# Recognition of a Brevundimonas nuclear transport factor 2 family protein by a minibinder

The site on this nuclear transport factor 2 family protein from Brevundimonas posed a mixed chemical problem. Its aromatic and aliphatic side chains offered nonpolar surface, but they lay among charged groups and loop backbone that needed hydrogen-bond partners. A 63-residue minibinder had to accommodate both. All structures and binding outcomes here were computed, and none was measured.

Target sequence: MLRYVSRLVILLGWIAATPALAQSPDKSGNAAAIASAVAYLDTYGDLDVDALSRVYAEDARFIDETSLILPDPFNWEGRDAILAGIRGWREASLRRIEYELSSVFEAANRVVFVGDVLTEVDGPDGPVRYRYPAVTIVTLSDGMVVEHRDYIDYRGGLRID

Starting binder: DDDVDDFSKKHLQFLLNSPIFILPEDVDEDDVIGAMSALKEKGVEELTPEERSVIRRVLDAMR

The predicted pose of the binder on its target:
């Protein structure tokens, strides 16, 4: 993503350790983990329950920490519960989840996605799209997703048709 | 579509079932939680004026 390559240099040393220009360092092991998590996010965004059944560990967790303001928060334990939840989203109105990322990095088996999440839904008056500032953290183990954790800024959400 | 008071049923159902949500800038999170819970448990016709105001702000933000 071109957004997070920004040019801007760390200036005046320590004081202005501006994170705006965090570069992705060359990390061959980290690169593989990032690639796996990106591939997972694409599959997740398609709401492809069949493909996701081969990607989640049996005891995986899905946690949207900021969904607690909903009557039925998204906090699912186990692959089967996650798949049922995503199937429910698809049956209700959700068609696709996309990401516009400003930063992607790996630390401690977690791949962190910073940017915006975009949702495409069949609204009551026709198709609509919403954009939210978000952080998503995907934890991998042995090539499987063991945790998906969301922090979604619902106050910063906008309809963007 | 059957409307109840000044709310469309399909918009209310969308709000309750949708995985997406916008929290209006000037609404307390606890008020949204309370209004959404009240809507689910007792329906739109039993909401207080304050709860109705919160639900309308959420619906307006999502339109």
């Amino acid at each position: 993503m071109l957004r997070y390559v920004s040019r801007l240099v760390i200036l005046l040393g320590w004081i202005a350790a501006t994170p705006a220009l965090a570069q992705s360092p060359d990390k061959s092991g980290n690169a593989a983990a990032i690639a796996s998590a990106v591939a997972y996010l694409d599959t997740y965004g398609d709401l492809d329950v069949d493909a996701l059944s081969r990607v989640y560990a049996e005891d995986a967790r899905f946690i949207d920490e900021t969904s607690l303001i909903l009557p039925d928060p998204f906090n699912w334990e186990g692959r089967d519960a996650i798949l049922a939840g995503i199937r429910g989203w698809r049956e209700a109105s959700l068609r696709r989840i996309e990401y516009e990322l400003s930063s992607v990095f790996e630390a401690a088996n977690r791949v962190v996605f910073v940017g915006d999440v975009l949702t495409e839904v069949d609204g009551p008056d026709g198709p609509v799209r919403y954009r939210y500032p978000a952080v998503t953290i995907v934890t991998l183990s042995d090539g499987m997703v063991v945790e998906h954790r969301d922090y979604i800024d619902y106050r910063g959400g906008l309809r963007i048709d | 579509d059957d409307d109840v008071d000044d709310f469309s049923k399909k918009h209310l159902q969308f709000l309750l079932n949708s995985p997406i949500f916008i929290l209006p800038e000037d609404v307390d999170e606890d008020d949204v939680i309370g209004a959404m819970s009240a809507l689910k448990e007792k329906g739109v016709e039993e909401l207080t004026p304050e709860e109705r105001s919160v639900i309308r702000r959420v619906l307006d933000a999502m339109r």

The binder laid a loop, Pro19 to Val27, against target residues including Tyr130, Tyr132, Tyr154 and Arg155, with its helices contacting the flanks. Each mutant was compared with the baseline, the best design up to that point.

1. Swapping in F21Q and I22V left a weaker predicted binder. In the binder's loop, Phe21 had rested against target Ile69, Leu70 and Tyr154, and Ile22 against Tyr130, Tyr132, Gly157 and Leu158. The mutant could not be placed reliably, perhaps because a polar amide and a shorter branch covered this nonpolar surface poorly.

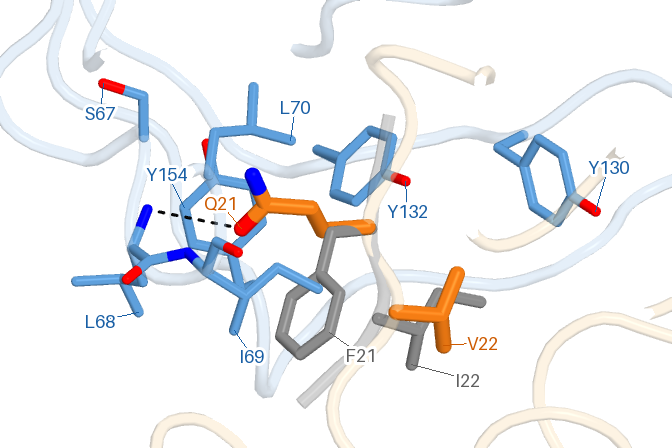
F21Q and I22V near target Ile69, Tyr132 and Tyr154, with old side chains gray, new ones orange and target residues blue. Dashes in these pictures mark polar contacts in a single prediction; a bond that most other predictions lack is treated as absent in the text.

2. The binder was changed by I22D, D26Y and I33Y, and a large predicted impairment followed. No dependable pose emerged. Binder Asp26 had only grazed target Arg155, while Ile33, in helix 2, had touched Ile69. Burying a carboxylate in Ile22's nonpolar niche was a plausible cost, though not separable from the others.

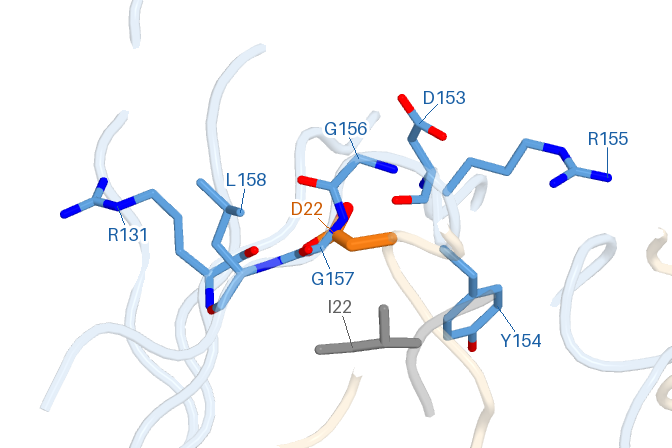
I22D, overlaid on the baseline pose, near target Tyr154, Gly157 and Leu158.

3. Against the baseline, the K10F and L23F mutant lost on predicted affinity. Lys10, in helix 1, had hydrogen-bonded to the backbone of target Pro124 and paired with Asp125; phenylalanine instead touched Ser93 and Gly123. Binder Phe23 stayed against Tyr154 and Arg155 but lacked leucine's backbone bond to Tyr154. The pose shifted, and binder residues 24, 25 and 27 lost backbone bonds to Arg155, which a new salt bridge from Glu29 apparently did not offset.

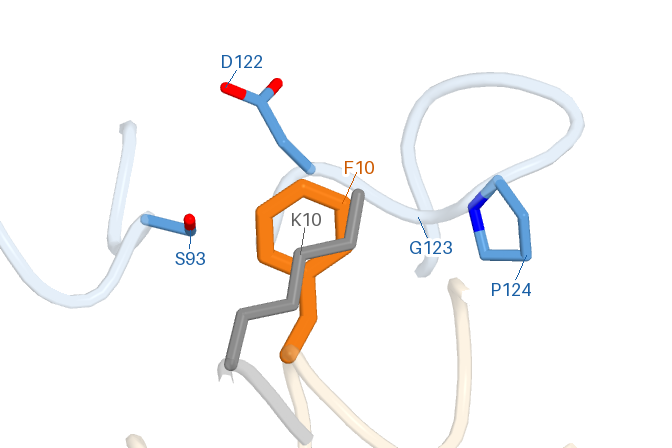
K10F near target Ser93, Gly123 and Pro124, with the old binder overlaid on the new pose.

4. Introducing H11I, F21L and R63Y left a much weaker predicted binder, with no trustworthy placement. Isoleucine could not reproduce binder His11's hydrogen bond to target Asp125, and leucine reshaped the nonpolar contact at 21. Terminal Arg63 had bonded to target Arg159 through its backbone. No single cause could be assigned.

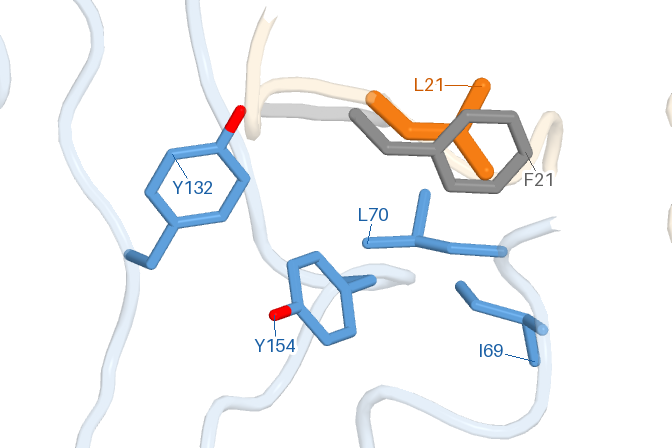
F21L near target Ile69, Leu70 and Tyr154.

5. The binder was changed by H11Y and F21I; predicted binding was enhanced, and this became the baseline. Tyr11 preserved histidine's contacts with target Pro124 and Asp125. Ile21 kept Ile69, Leu70 and the backbone bond to Tyr132, but left Tyr154. Binder Ile20 gained contact with Tyr132 and Ile33 with Leu68, while Lys10 lost its bond to Pro124. Beta-branched isoleucine may have suited the loop's conformation, but the two substitutions shared the credit.

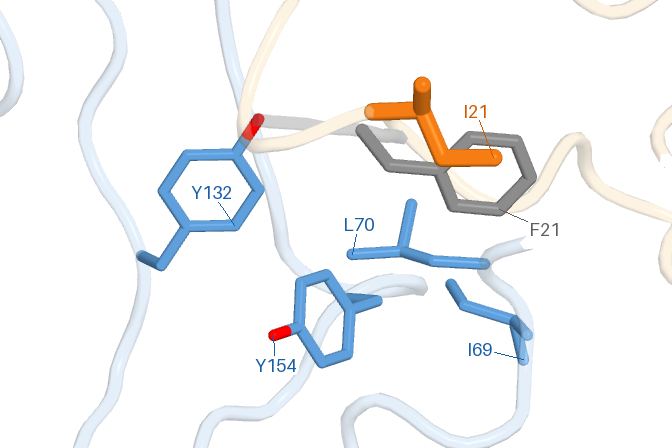
F21I near target Ile69, Leu70, Tyr132 and Tyr154.

6. Against the baseline, the F14D and E25N mutant won on predicted affinity and was carried forward. In helix 1, Phe14 had covered target Val121, Gly123, Pro124 and Tyr130; aspartate instead touched Ala92 and hydrogen-bonded to Ser93. Residue 25 only brushed Arg155 in either form. Binder Leu16 reached Pro71 and Ile20 traded packing against Tyr132 for a backbone bond to it, while the Tyr11–Asp125 bond and Ile33–Leu68 contact lapsed. The smaller, polar residue at 14 may have let the loop settle differently.

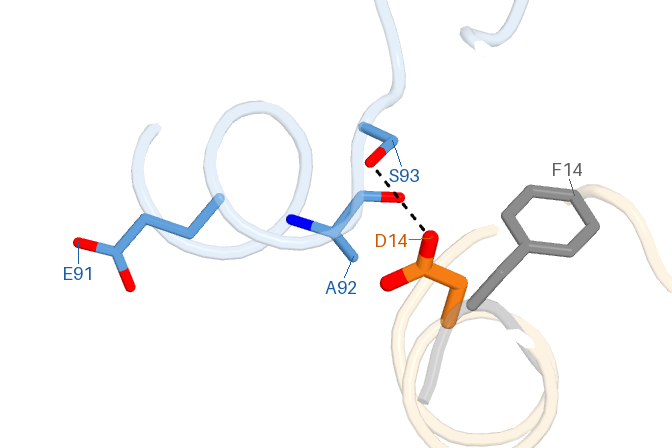
F14D near target Glu91, Ala92 and Ser93, with the old binder overlaid on the new pose.

7. Swapping in N17V, S18M and N25E left a far weaker predicted binder, its position unresolved. Binder Asn17 and Ser18 had lightly touched target Phe74, Trp89 and Ala92, and Asn25 had skimmed Arg155. Such faint contacts explained little, although the small polar pair may have helped helix 1 turn into the loop.

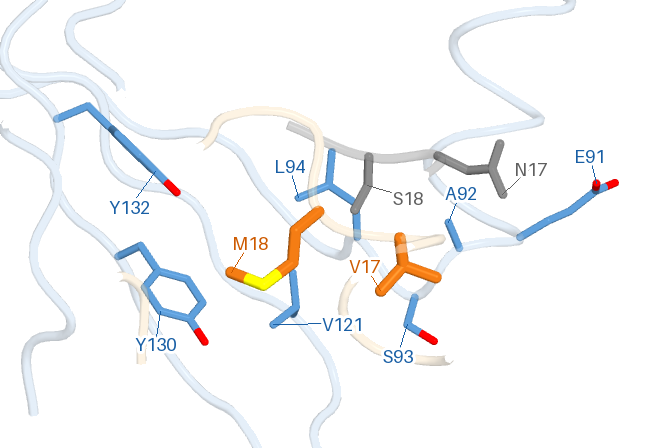
S18M and N17V, overlaid on the baseline pose, near target Ala92, Leu94 and Val121.

8. The binder was changed by L23I and V27Y, and predicted binding suffered a large impairment. Residue 23 still touched target Ile69, Tyr154 and Arg155 and kept its backbone bond to Tyr154; residue 27 kept its own to Arg155. The contacts did not account for the loss.

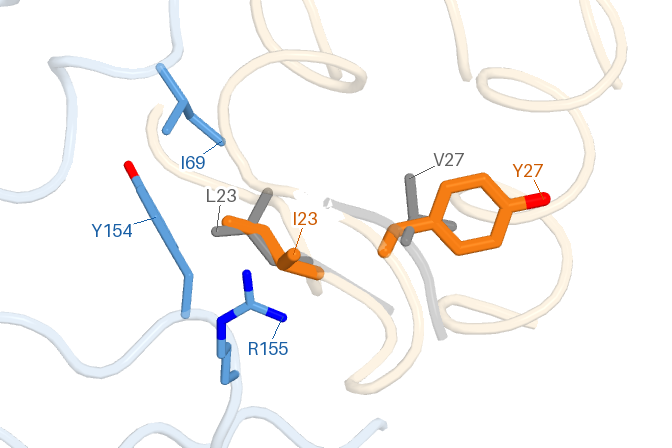
L23I and V27Y near target Ile69, Tyr154 and Arg155.

9. Against the baseline, the E29R and R63K mutant roughly tied on predicted affinity and was not retained. Residue 29, in helix 2, still leaned on target Ile69, and residue 63 stayed marginal to Arg159. Arginine's methylene groups presumably served as well as glutamate's, despite the reversed charge.

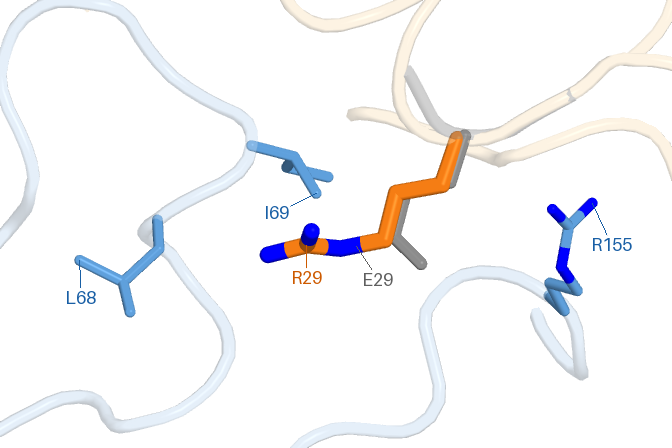
E29R near target Leu68, Ile69 and Arg155.

10. Introducing I20E, I21V and S37H left a much weaker predicted binder that could not be located with confidence. Binder Ile20 had lain against target Val121 and Tyr130, and Ile21 by now against Ile69 and Tyr154; Ser37 scarcely reached Pro71. Charging one nonpolar contact while shortening its neighbour probably undermined the loop.

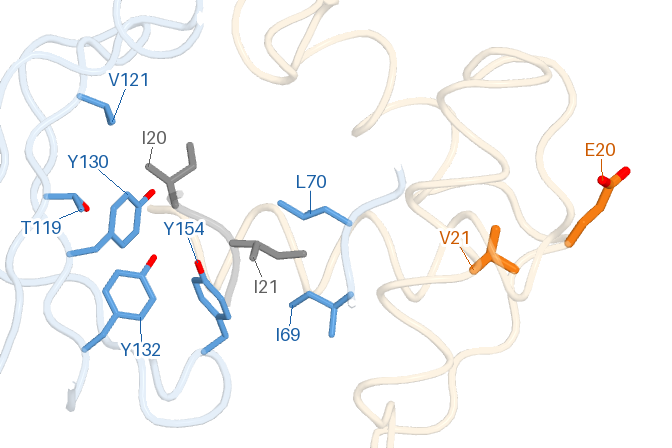
I20E and I21V, overlaid on the baseline pose, near target Ile69, Val121 and Tyr130.

11. The binder was changed by V27Y and E29D, with a large impairment of predicted binding. Val27 had made a backbone bond to target Arg155, and Glu29 had touched Ile69. With no reliable pose for the mutant, the cause remained unclear.

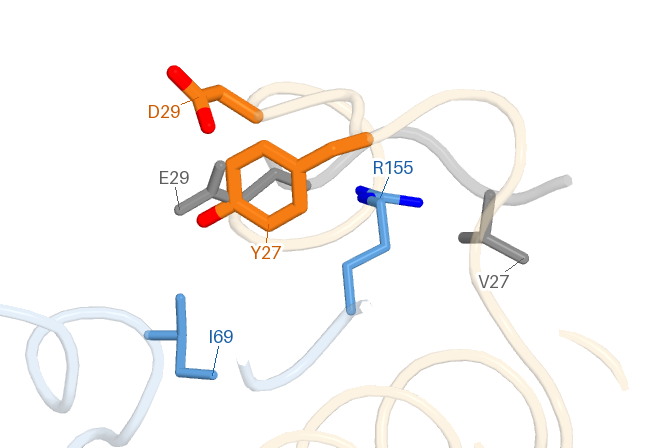
E29D and V27Y, overlaid on the baseline pose, near target Ile69 and Arg155.

12. Against the baseline, the L16I and I22V mutant lost heavily on predicted affinity. Its placement was uncertain. Binder Leu16 had touched target Pro71, and isoleucine is less favourable in a helix. Valine at 22 again removed a carbon from the contact with Tyr130, Tyr132 and Leu158. Either change could have mattered.

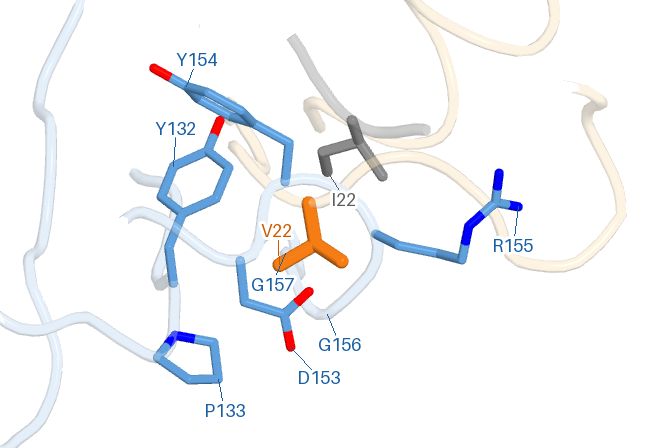
I22V, overlaid on the baseline pose, near target Tyr132, Tyr154 and Gly157.

13. Swapping in D14A and R63M left a far weaker predicted binder. Ala14 lacked aspartate's hydrogen bond to target Ser93 and only skimmed Ala92 and Val121. Met63 gained a backbone bond to Arg159, so position 14 seemed the likelier cause, suggesting that smallness alone was insufficient there.

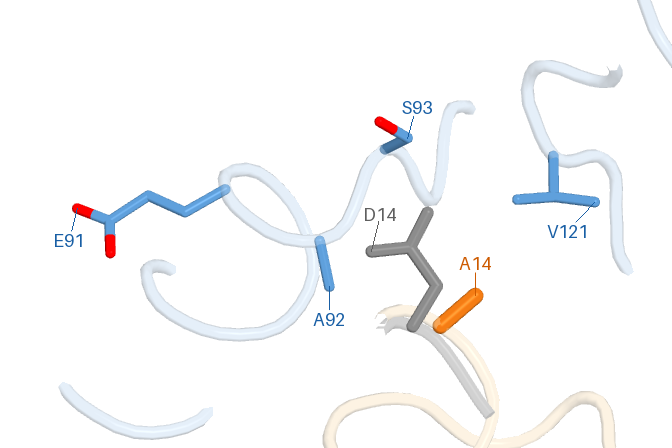
D14A near target Ala92, Ser93 and Val121.

14. The binder was changed by L23N and E29A, and a severe predicted impairment followed, without a credible pose. Both original side chains had touched target Ile69, and Leu23 also Tyr154 and Arg155. A polar amide and a lone methyl probably covered that patch poorly.

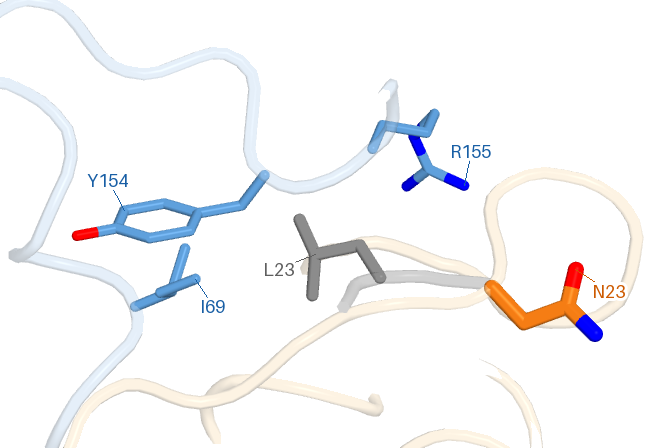
L23N, overlaid on the baseline pose, near target Ile69, Tyr154 and Arg155.

15. Against the baseline, the I21Y and R63L mutant lost heavily on predicted affinity. No secure placement was found. Binder Arg63 had hardly engaged target Arg159, so suspicion fell on position 21, beside Ile69 and Tyr154. Phenylalanine had fitted there earlier, but tyrosine's hydroxyl may have lacked room or a partner.

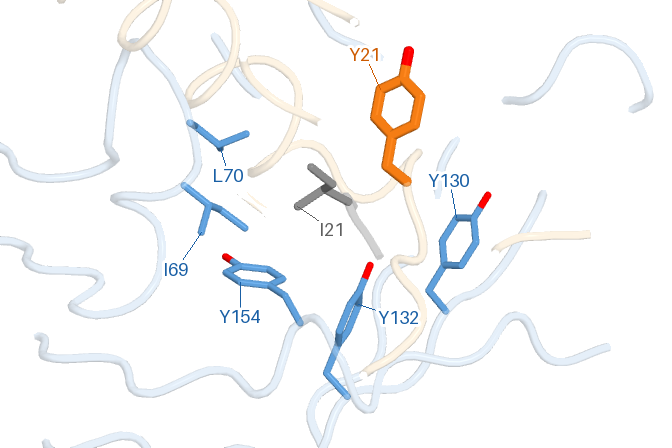
I21Y, overlaid on the baseline pose, near target Ile69, Leu70 and Tyr154.

16. Introducing I21G, P24S and R63M left a much weaker predicted binder of uncertain pose. Glycine removed the side chain touching target Ile69 and Tyr154, and serine replaced a rigid proline whose backbone had bonded to Arg155. Both probably loosened the loop; Arg63 had been peripheral.

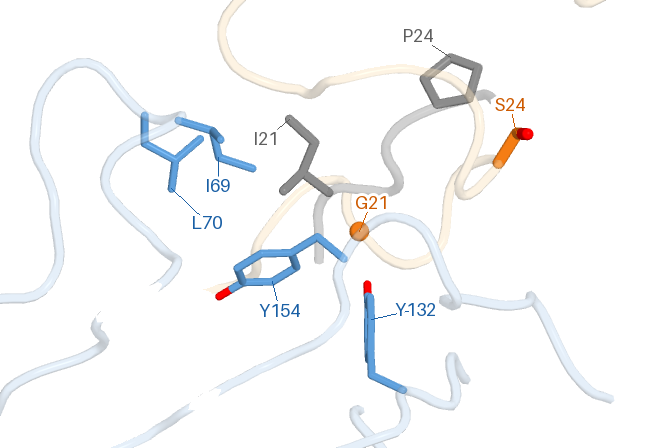
I21G and P24S, overlaid on the baseline pose, near target Ile69, Tyr132 and Tyr154.

17. The binder was changed by K9E, V27Y and E29D; predicted binding was enhanced, and all were kept. Tyr27 retained the backbone bond to target Arg155, while Asp29 kept Ile69 and added a salt bridge to Arg155. Binder Ser18 gained Trp89, Pro19 gained Tyr154 and Asn25 bonded to Arg155's backbone, although Ile21 left Ile69. Only K9E separated this mutant from mutant 11, yet residue 9, in helix 1, made no steady target contact in either form. Its effect was presumably indirect, perhaps through the binder's charge or fold.

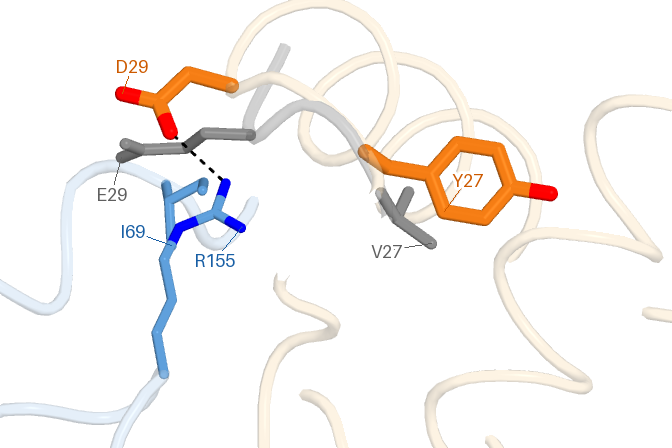
E29D and V27Y near target Ile69 and Arg155.

Mutant 17 was the best overall, with a confidently modelled interface and far better predicted binding than the start. It carried K9E, H11Y, F14D, F21I, E25N, V27Y and E29D.

Final binder: DDDVDDFSEKYLQDLLNSPIIILPNDYDDDDVIGAMSALKEKGVEELTPEERSVIRRVLDAMR

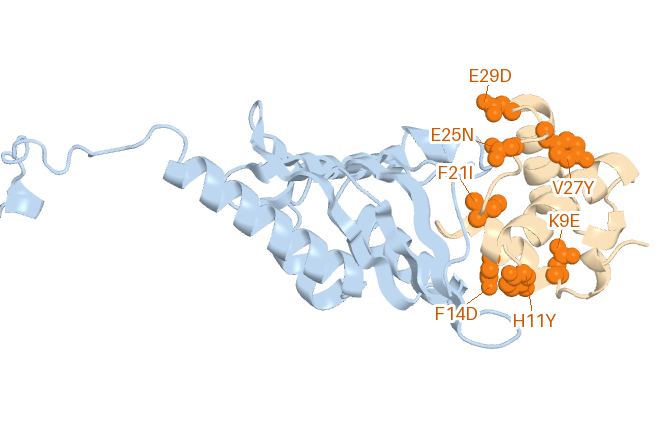
The whole final complex, with the target pale blue, the binder pale orange and side chains differing from the start as orange spheres.

The predictions favored a nonpolar binder loop held by backbone hydrogen bonds to target Tyr132, Tyr154 and Arg155. Pro19 lay against Phe74, Trp89 and Leu94, followed by isoleucines at 20, 21 and 22, leucine at 23 and proline at 24. On the flanks, they favored Tyr11 against target Pro124, aspartate at 14 beside Ala92, and Tyr27 with Asp29 around Arg155, the last pair only alongside Glu9. They disfavored mutants that shortened residues 20 to 23 or made them polar or charged, replaced Leu23, or placed larger nonpolar residues at 17 and 18. Because substitutions came in groups, these preferences applied most securely to the combinations tested.